Scientist: An arginine sits in a loop of our target, the HIRAN domain-containing protein, putting a positive charge in a site that also offers valines, tyrosines and a histidine. The target sequence is: MSQMRTYIVGSVHHKGAREAIADLRTDEVLTLRREPHNQYDRNAVAVYDACGQMLGYIPRQDAPAVAKVLDLKLPAVAKCRAKGTTSVEINWETKQYEQQP

The starting design, a helical minibinder of 94 residues, is: MRLRDLSREERFELLAELMSEVDVIARYIGDPEGAEEVYRALDRHRREGNDEEALEFLRRKLRRLIRIAERKGIEESAIREYERMLERLERLAQ

Predicted structure:
């Protein structure tokens, strides 16, 4: 099990994102979506709430690790760390190939 | 709230987050050289931990980015948010 603490950035550029973030509850599950063709960052990972509202992106410094998890299709859960904030916790499983029976 | 009101760990995390936001602003308004400058400042702050230097950099950089955004005709609602962020940075510096 691996964990990263990160943030949602860029919400100012997405209509409705500020209001939706203000309504987030602690431990509310968030959806991560890869955008490999994003013109600004090939590692871009978009963040959505449960209603499908775009909230923003994973920061540039954290995006490569998160993008790799998503591209490898590892089971991952992203959630709001503290109600009404951009704070995000991402947990994922690592494959342990050498322990395969 | 001011930087001195925060723990050392809280200051480090807040400034890293604010620098990441300014990086996104720079890219959104089409200032890639400015975005790289911010990213290098983020890296320097992670290595050196100088919170006062990082805050001063952010204040100066965001002021410049707001002027660029105004010149380029970026939407008023976004510019108002950039101005609110600058006000927050000024309060942190008090």
């Amino acid at each position: 099990m691996s964990q990263m603490r990160t943030y949602i950035v860029g919400s100012v550029h997405h209509k409705g994102a500020r209001e939706a973030i203000a309504d987030l509850r602690t431990d509310e599950v968030l959806t991560l979506r890869r955008e490999p063709h994003n013109q600004y960052d090939r590692n871009a990972v978009a963040v959505y709430d449960a209603c499908g509202q775009m909230l923003g992106y994973i920061p540039r410094q954290d995006a490569p690790a998160v993008a790799k998890v998503l591209d490898l299709k590892l089971p991952a859960v992203a959630k709001c760390r503290a109600k009404g904030t951009t704070s995000v916790e991402i947990n994922w499983e690592t494959k342990q190939y050498e322990q395969q029976p | 709230m001011r930087l001195r009101d925060l723990s050392r760990e809280e200051r480090f995390e807040l400034l890293a987050e604010l620098m990441s936001e300014v990086d996104v602003i720079a890219r959104y308004i089409g200032d890639p050289e400015g975005a790289e400058e911010v990213y290098r400042a983020l890296d320097r702050h992670r290595r050196e931990g100088n919170d006062e230097e990082a805050l001063e950099f952010l204040r100066r950089k965001l002021r410049r980015l707001i002027r660029i955004a105004e010149r380029k005709g970026i939407e008023e609602s976004a510019i108002r948010e950039y101005e609110r962020m600058l006000e927050r940075l000024e309060r942190l510096a008090q």

How do they meet?

Colleague: That arginine is Arg60, and it forms salt bridges with the binder's Asp23 and Glu36. The binder's first helix lies along the target's Tyr7, Val9 and Gly10 and reaches His13 and Tyr40. The second helix covers target Arg60 and Gln61, while the fourth meets Val12, His13 and Arg18. None of these binders has been made or assayed, so all structures and binding effects are predictions.

Scientist: What happens with glutamate 13 to proline, glutamate 36 to tryptophan, leucine 42 to glutamate and tyrosine 82 to asparagine together in the binder?

Colleague: Predicted affinity is far lower than for the starting design, which remains the parent. The variant cannot be placed reliably on the target. In the parent, Glu36 pairs with target Arg60, Leu42 rests against Gln61, and Tyr82 packs and hydrogen bonds with His13. Those interactions are at risk, and proline may distort the first helix, but no single substitution can be blamed.

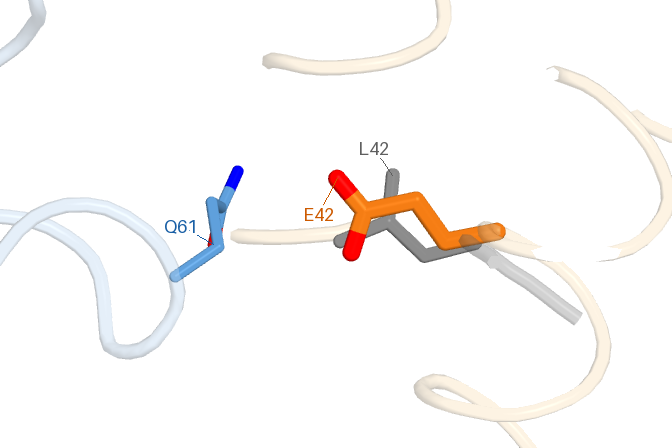
Leucine 42 to glutamate near target Gln61, with the variant laid onto the parent's pose, the old side chain gray, the new one orange and the target blue. Only one of the repeated predictions is pictured each time, with dashes for its possible hydrogen bonds; only those that persist from model to model count as bonds in the text.

Scientist: How about glutamate 13 to aspartate, alanine 16 to serine, glutamate 36 to isoleucine and glutamate 81 to lysine?

Colleague: This variant scores far below the parent and is dropped. It also lacks a dependable pose. The parent's Glu13 has no stable contact, and Ala16 only grazes target Tyr7 and Gln61, but Glu36 and Glu81 pair with Arg60 and Arg18 respectively. Depriving those target arginines of these acidic partners is a plausible cause, though the effects are mixed together.

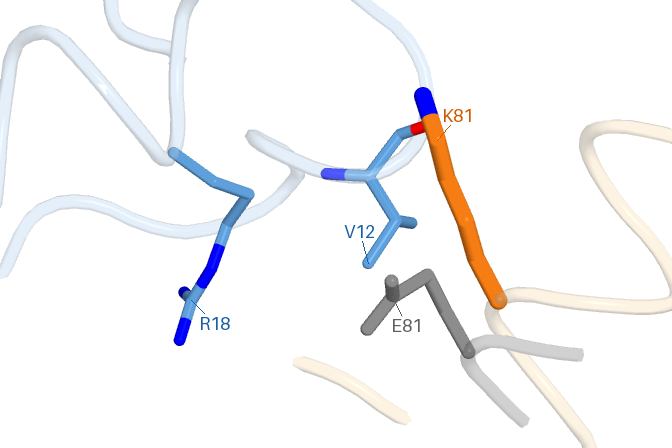
Glutamate 81 to lysine beside target Val12 and Arg18.

Scientist: And glutamate 17 to tyrosine on its own?

Colleague: That is predicted to improve binding, and the variant becomes the parent. Glu17, on the first helix, lies against target Tyr7, whereas the tyrosine covers both Tyr7 and Val9. An aromatic ring probably suits this largely nonpolar patch better than a carboxylate does. Nearby, binder Glu13 gains a hydrogen bond to Tyr7, and Ser20 settles against target Pro59.

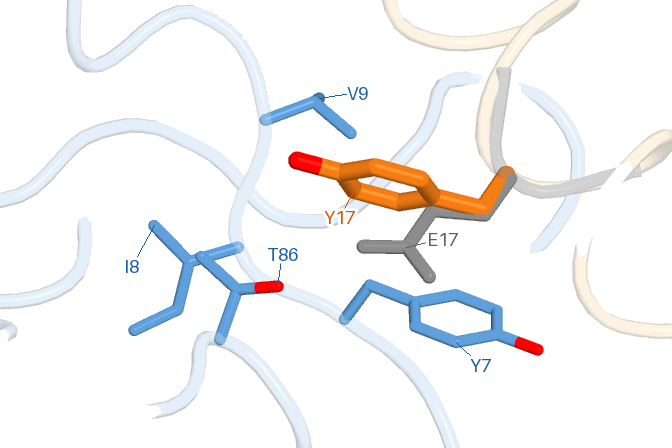
Glutamate 17 to tyrosine with target Tyr7, Ile8, Val9 and Thr86.

Scientist: One helical turn along, what does glutamate 21 to arginine do?

Colleague: It is predicted to impair binding severely, so Glu21 stays. Both side chains touch target Val9, but only glutamate hydrogen bonds to the backbone of Gly10. A carboxylate can accept a bond from a backbone amide and arginine's side chain cannot, which may explain the loss. The bond from binder Glu13 to Tyr7 also disappears, while Tyr17 gains one to target Thr86.

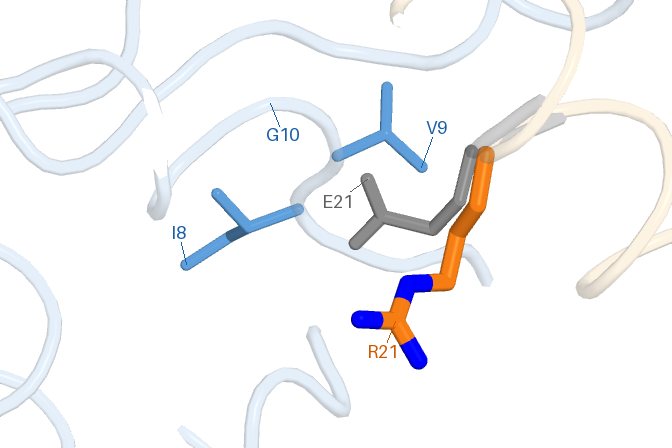
Glutamate 21 to arginine next to target Ile8, Val9 and Gly10.

Scientist: What about tyrosine 28 to isoleucine, further down that helix?

Colleague: Modelled affinity is much lower, and the parent keeps its tyrosine. The contacts do not readily explain this. Isoleucine still meets target His13 and adds Tyr40, and binder Arg46 gains a salt bridge to Asp62, although Glu13 loses its bond to Tyr7. Perhaps a flat ring fits the histidine better than a branched side chain does.

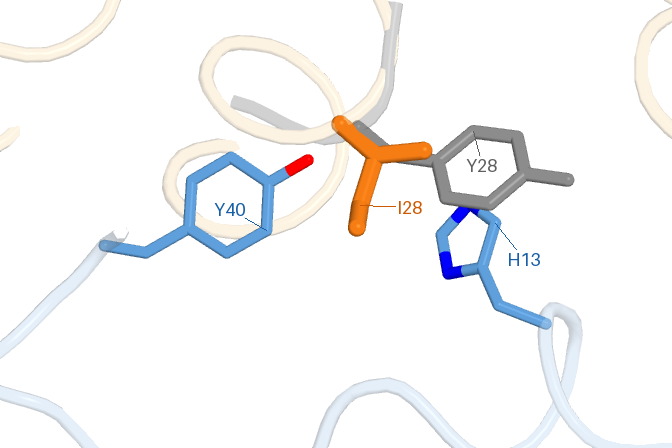
Tyrosine 28 to isoleucine with target His13 and Tyr40.

Scientist: How does glutamate 81 to lysine fare alone?

Colleague: It scores below the parent and is not kept. From the fourth helix, Glu81 touches target Val12 and forms a salt bridge with Arg18. Lysine stays against Val12 and even hydrogen bonds to its backbone, but the bridge is gone. The likely lesson is that this position benefits from a charge opposite to Arg18.

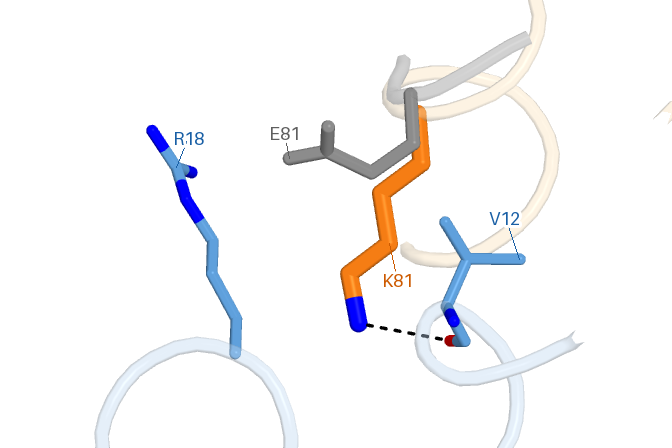
Glutamate 81 to lysine, shown with target Val12 and Arg18.

Scientist: What follows from the opposite kind of charge reversal, arginine 27 to aspartate?

Colleague: Predicted affinity is essentially unchanged, so the parent stands. Arg27, on the first helix, leans on target Tyr40 and Arg60, bringing positive charges close together. Aspartate removes that repulsion but hardly reaches Tyr40. Elsewhere, the backbone of binder Ala35 gains a hydrogen bond to Arg60, while Glu36 loses its bridge to it and Glu13 its bond to Tyr7. The gains and losses may cancel.

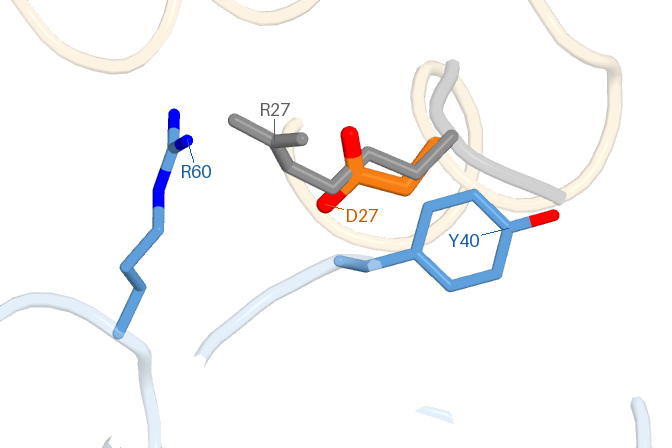
Arginine 27 to aspartate near target Tyr40 and Arg60.

Scientist: And arginine 46 to serine, in the second helix?

Colleague: It scores about level with the parent and is left behind. Arg46 only brushes target Gln61, and serine makes no lasting contact, so little seems to be at stake. Binder Glu13 again loses its bond to Tyr7, which suggests that bond matters little.

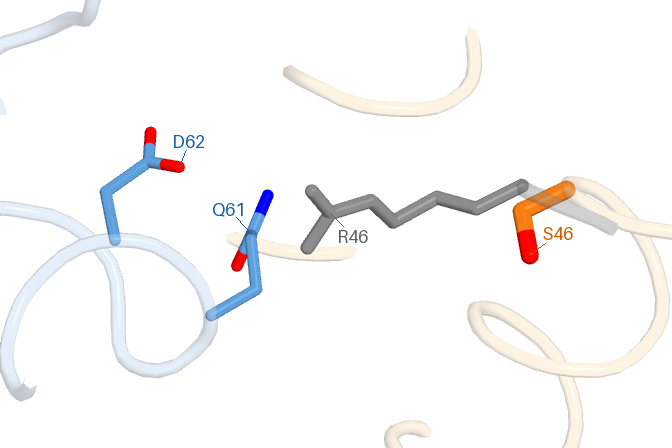
Arginine 46 to serine with target Gln61 and Asp62.

Scientist: What does glutamate 21 to leucine give?

Colleague: Far lower predicted affinity, so Glu21 is retained. No trustworthy pose emerges. Leucine might seem a good neighbor for target Val9, but its side chain cannot hydrogen bond to Gly10. Together with the arginine variant, this points to the backbone bond as what matters here.

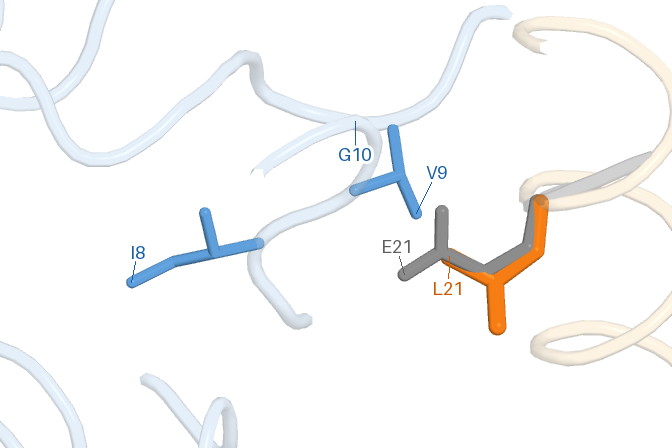
Glutamate 21 to leucine beside target Ile8, Val9 and Gly10.

Scientist: How about aspartate 23 to glutamate?

Colleague: Computed affinity is higher, making this the new parent. The first helix keeps its salt bridge to target Arg60, and the longer side chain now packs against that arginine too. The extra methylene probably allows a closer fit. Binder Arg27 also no longer holds its charge near Arg60, which may help, while the bond from Glu13 to Tyr7 drops out.

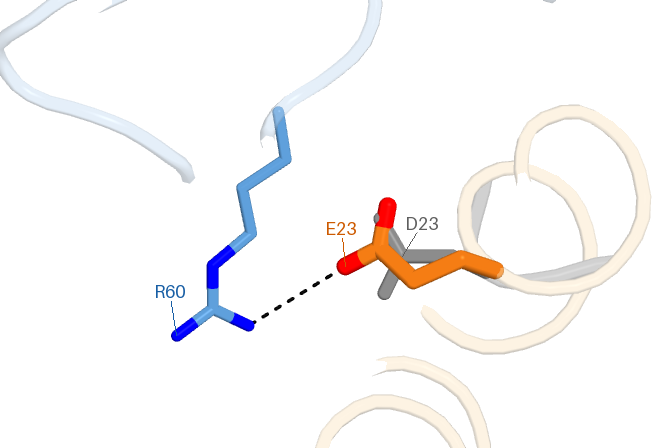
Aspartate 23 to glutamate next to target Arg60.

Scientist: In this parent, what happens with tyrosine 17 to glutamate?

Colleague: The reversal is predicted to impair binding greatly, and Tyr17 stays. Glutamate still touches target Tyr7 and adds a hydrogen bond to Thr86, but it gives up Val9, and binder Val24 loses contact with Gly10. The polar bond apparently cannot replace the ring's packing.

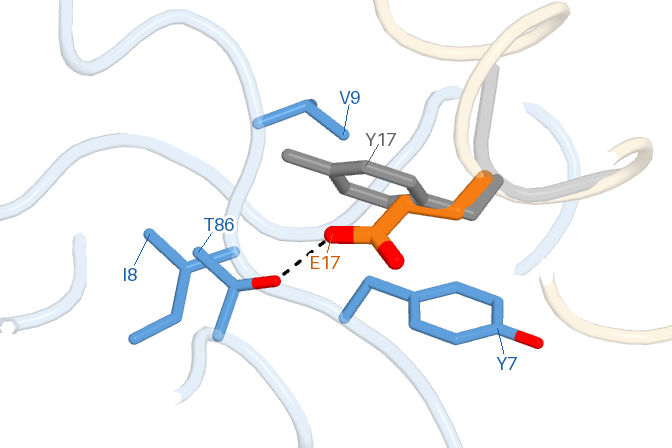
Tyrosine 17 to glutamate with target Tyr7, Ile8, Val9 and Thr86.

Scientist: And aspartate 43 to serine?

Colleague: Predicted binding is about the same, and the substitution is not adopted. Neither side chain at this second-helix position makes steady contact with the target, which fits a neutral result.

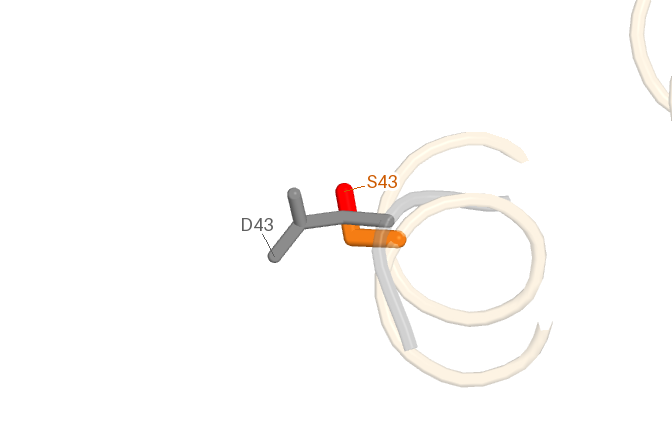
Aspartate 43 to serine, with no target residue near enough to draw.

Scientist: What comes of combining alanine 16 to valine, arginine 27 to leucine, leucine 58 to valine and glutamate 75 to aspartate?

Colleague: The variant scores above the parent, and all four substitutions carry forward. Leu27 keeps the contact with target Tyr40 without bringing a positive charge, and Val16 just grazes Tyr7. Positions 58, in the third helix, and 75, in a loop, have no steady target contact before or after. Binder Glu13 regains its bond to Tyr7 and Arg46 bridges to Asp62, while Ser20 loses its bond to Gln61. A nonpolar leucine against the ring of Tyr40 makes chemical sense, but the gain belongs to the whole set.

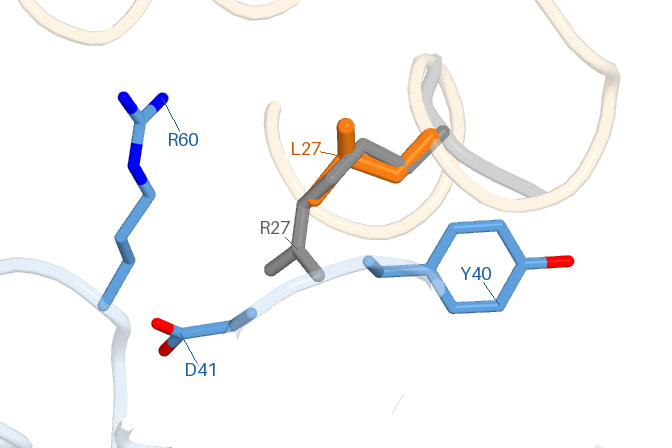
Arginine 27 to leucine near target Tyr40, Asp41 and Arg60.

Scientist: What about glutamate 13 to threonine, glutamate 23 to glutamine, leucine 27 to tyrosine and leucine 42 to methionine?

Colleague: Expected affinity is far lower, so the parent is unchanged. Without a reliable pose, only the old contacts can guide us. Glutamine cannot keep Glu23's salt bridge to target Arg60, and the other substitutions alter the partners of Tyr7, Tyr40 and Gln61. The lost charge is a reasonable suspect, but any of them could contribute.

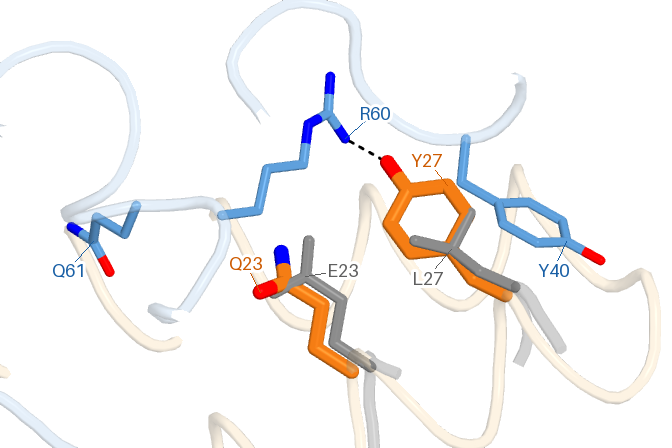
Glutamate 23 to glutamine and leucine 27 to tyrosine with target Tyr40, Arg60 and Gln61.

Scientist: And tyrosine 17 to glutamate, glutamate 23 to aspartate, leucine 27 to arginine and leucine 42 to isoleucine?

Colleague: That set scores far below the parent and is discarded. Glu17 bonds to target Thr86 but loses Val9. Asp23 keeps the bridge to Arg60 without the packing, and Arg27 puts a like charge near it again. Ile42 still meets target Gln61, to which binder Ser20 regains its bond, while Glu13 lets go of Tyr7. Undoing earlier substitutions probably accounts for much of the drop.

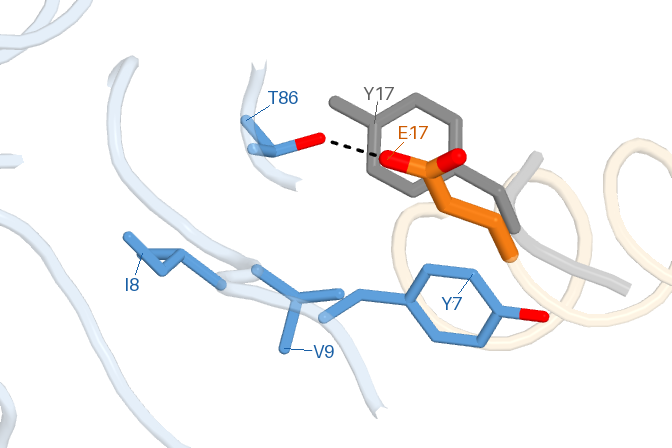
Tyrosine 17 to glutamate beside target Tyr7, Ile8, Val9 and Thr86.

Scientist: What does tyrosine 17 to glutamate do without the other three?

Colleague: It too is predicted to impair binding sharply, and the tyrosine is kept. In this parent the ring spans target Tyr7, Val9 and Thr86, whereas glutamate touches Tyr7 and hydrogen bonds to Thr86. This substitution is enough for a large loss, though that does not show the other three are harmless.

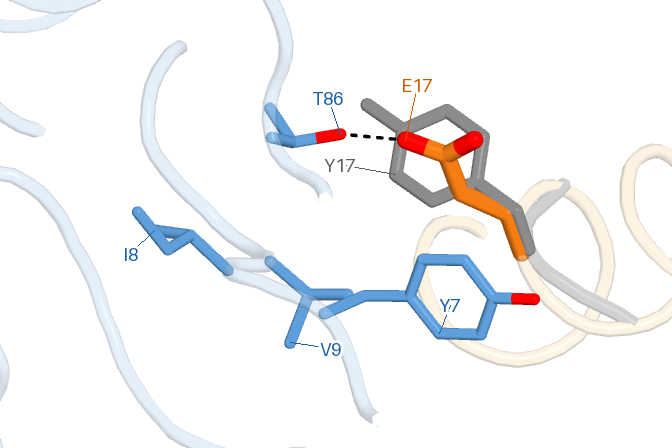
Tyrosine 17 to glutamate, shown with target Tyr7, Ile8, Val9 and Thr86.

Scientist: Which design is best overall?

Colleague: The current parent, which differs from the start at Val16, Tyr17, Glu23, Leu27, Val58 and Asp75. It scores far above the starting design, and its interface is predicted with confidence. Its sequence is: MRLRDLSREERFELLVYLMSEVEVIALYIGDPEGAEEVYRALDRHRREGNDEEALEFVRRKLRRLIRIAERKGIDESAIREYERMLERLERLAQ

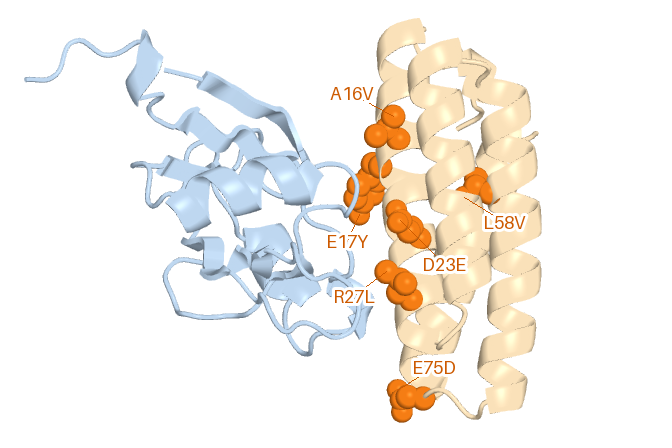
The final complex, with the target pale blue, the binder pale orange and the side chains that differ from the start as orange spheres.

Scientist: So what does this target want from a binder?

Colleague: On the first helix, the predictions favor tyrosine at 17 over target Tyr7 and Val9, glutamate at 21 for the backbone of Gly10, and tyrosine at 28 against His13. They favor acids facing the target's arginines, with glutamate ahead of aspartate at 23 for Arg60, and glutamate at 81 for Arg18. Binder Leu27 against Tyr40, Glu36 by Arg60, Leu42 on Gln61 and Tyr82 at His13 also belong to the best interface, though their support comes only from combined substitutions. The things to avoid are glutamate at 17, arginine or leucine at 21, isoleucine at 28 and lysine at 81. Above all, an added contact does not guarantee higher predicted affinity when it costs an aromatic ring, the bond to Gly10 or the pairing with Arg18.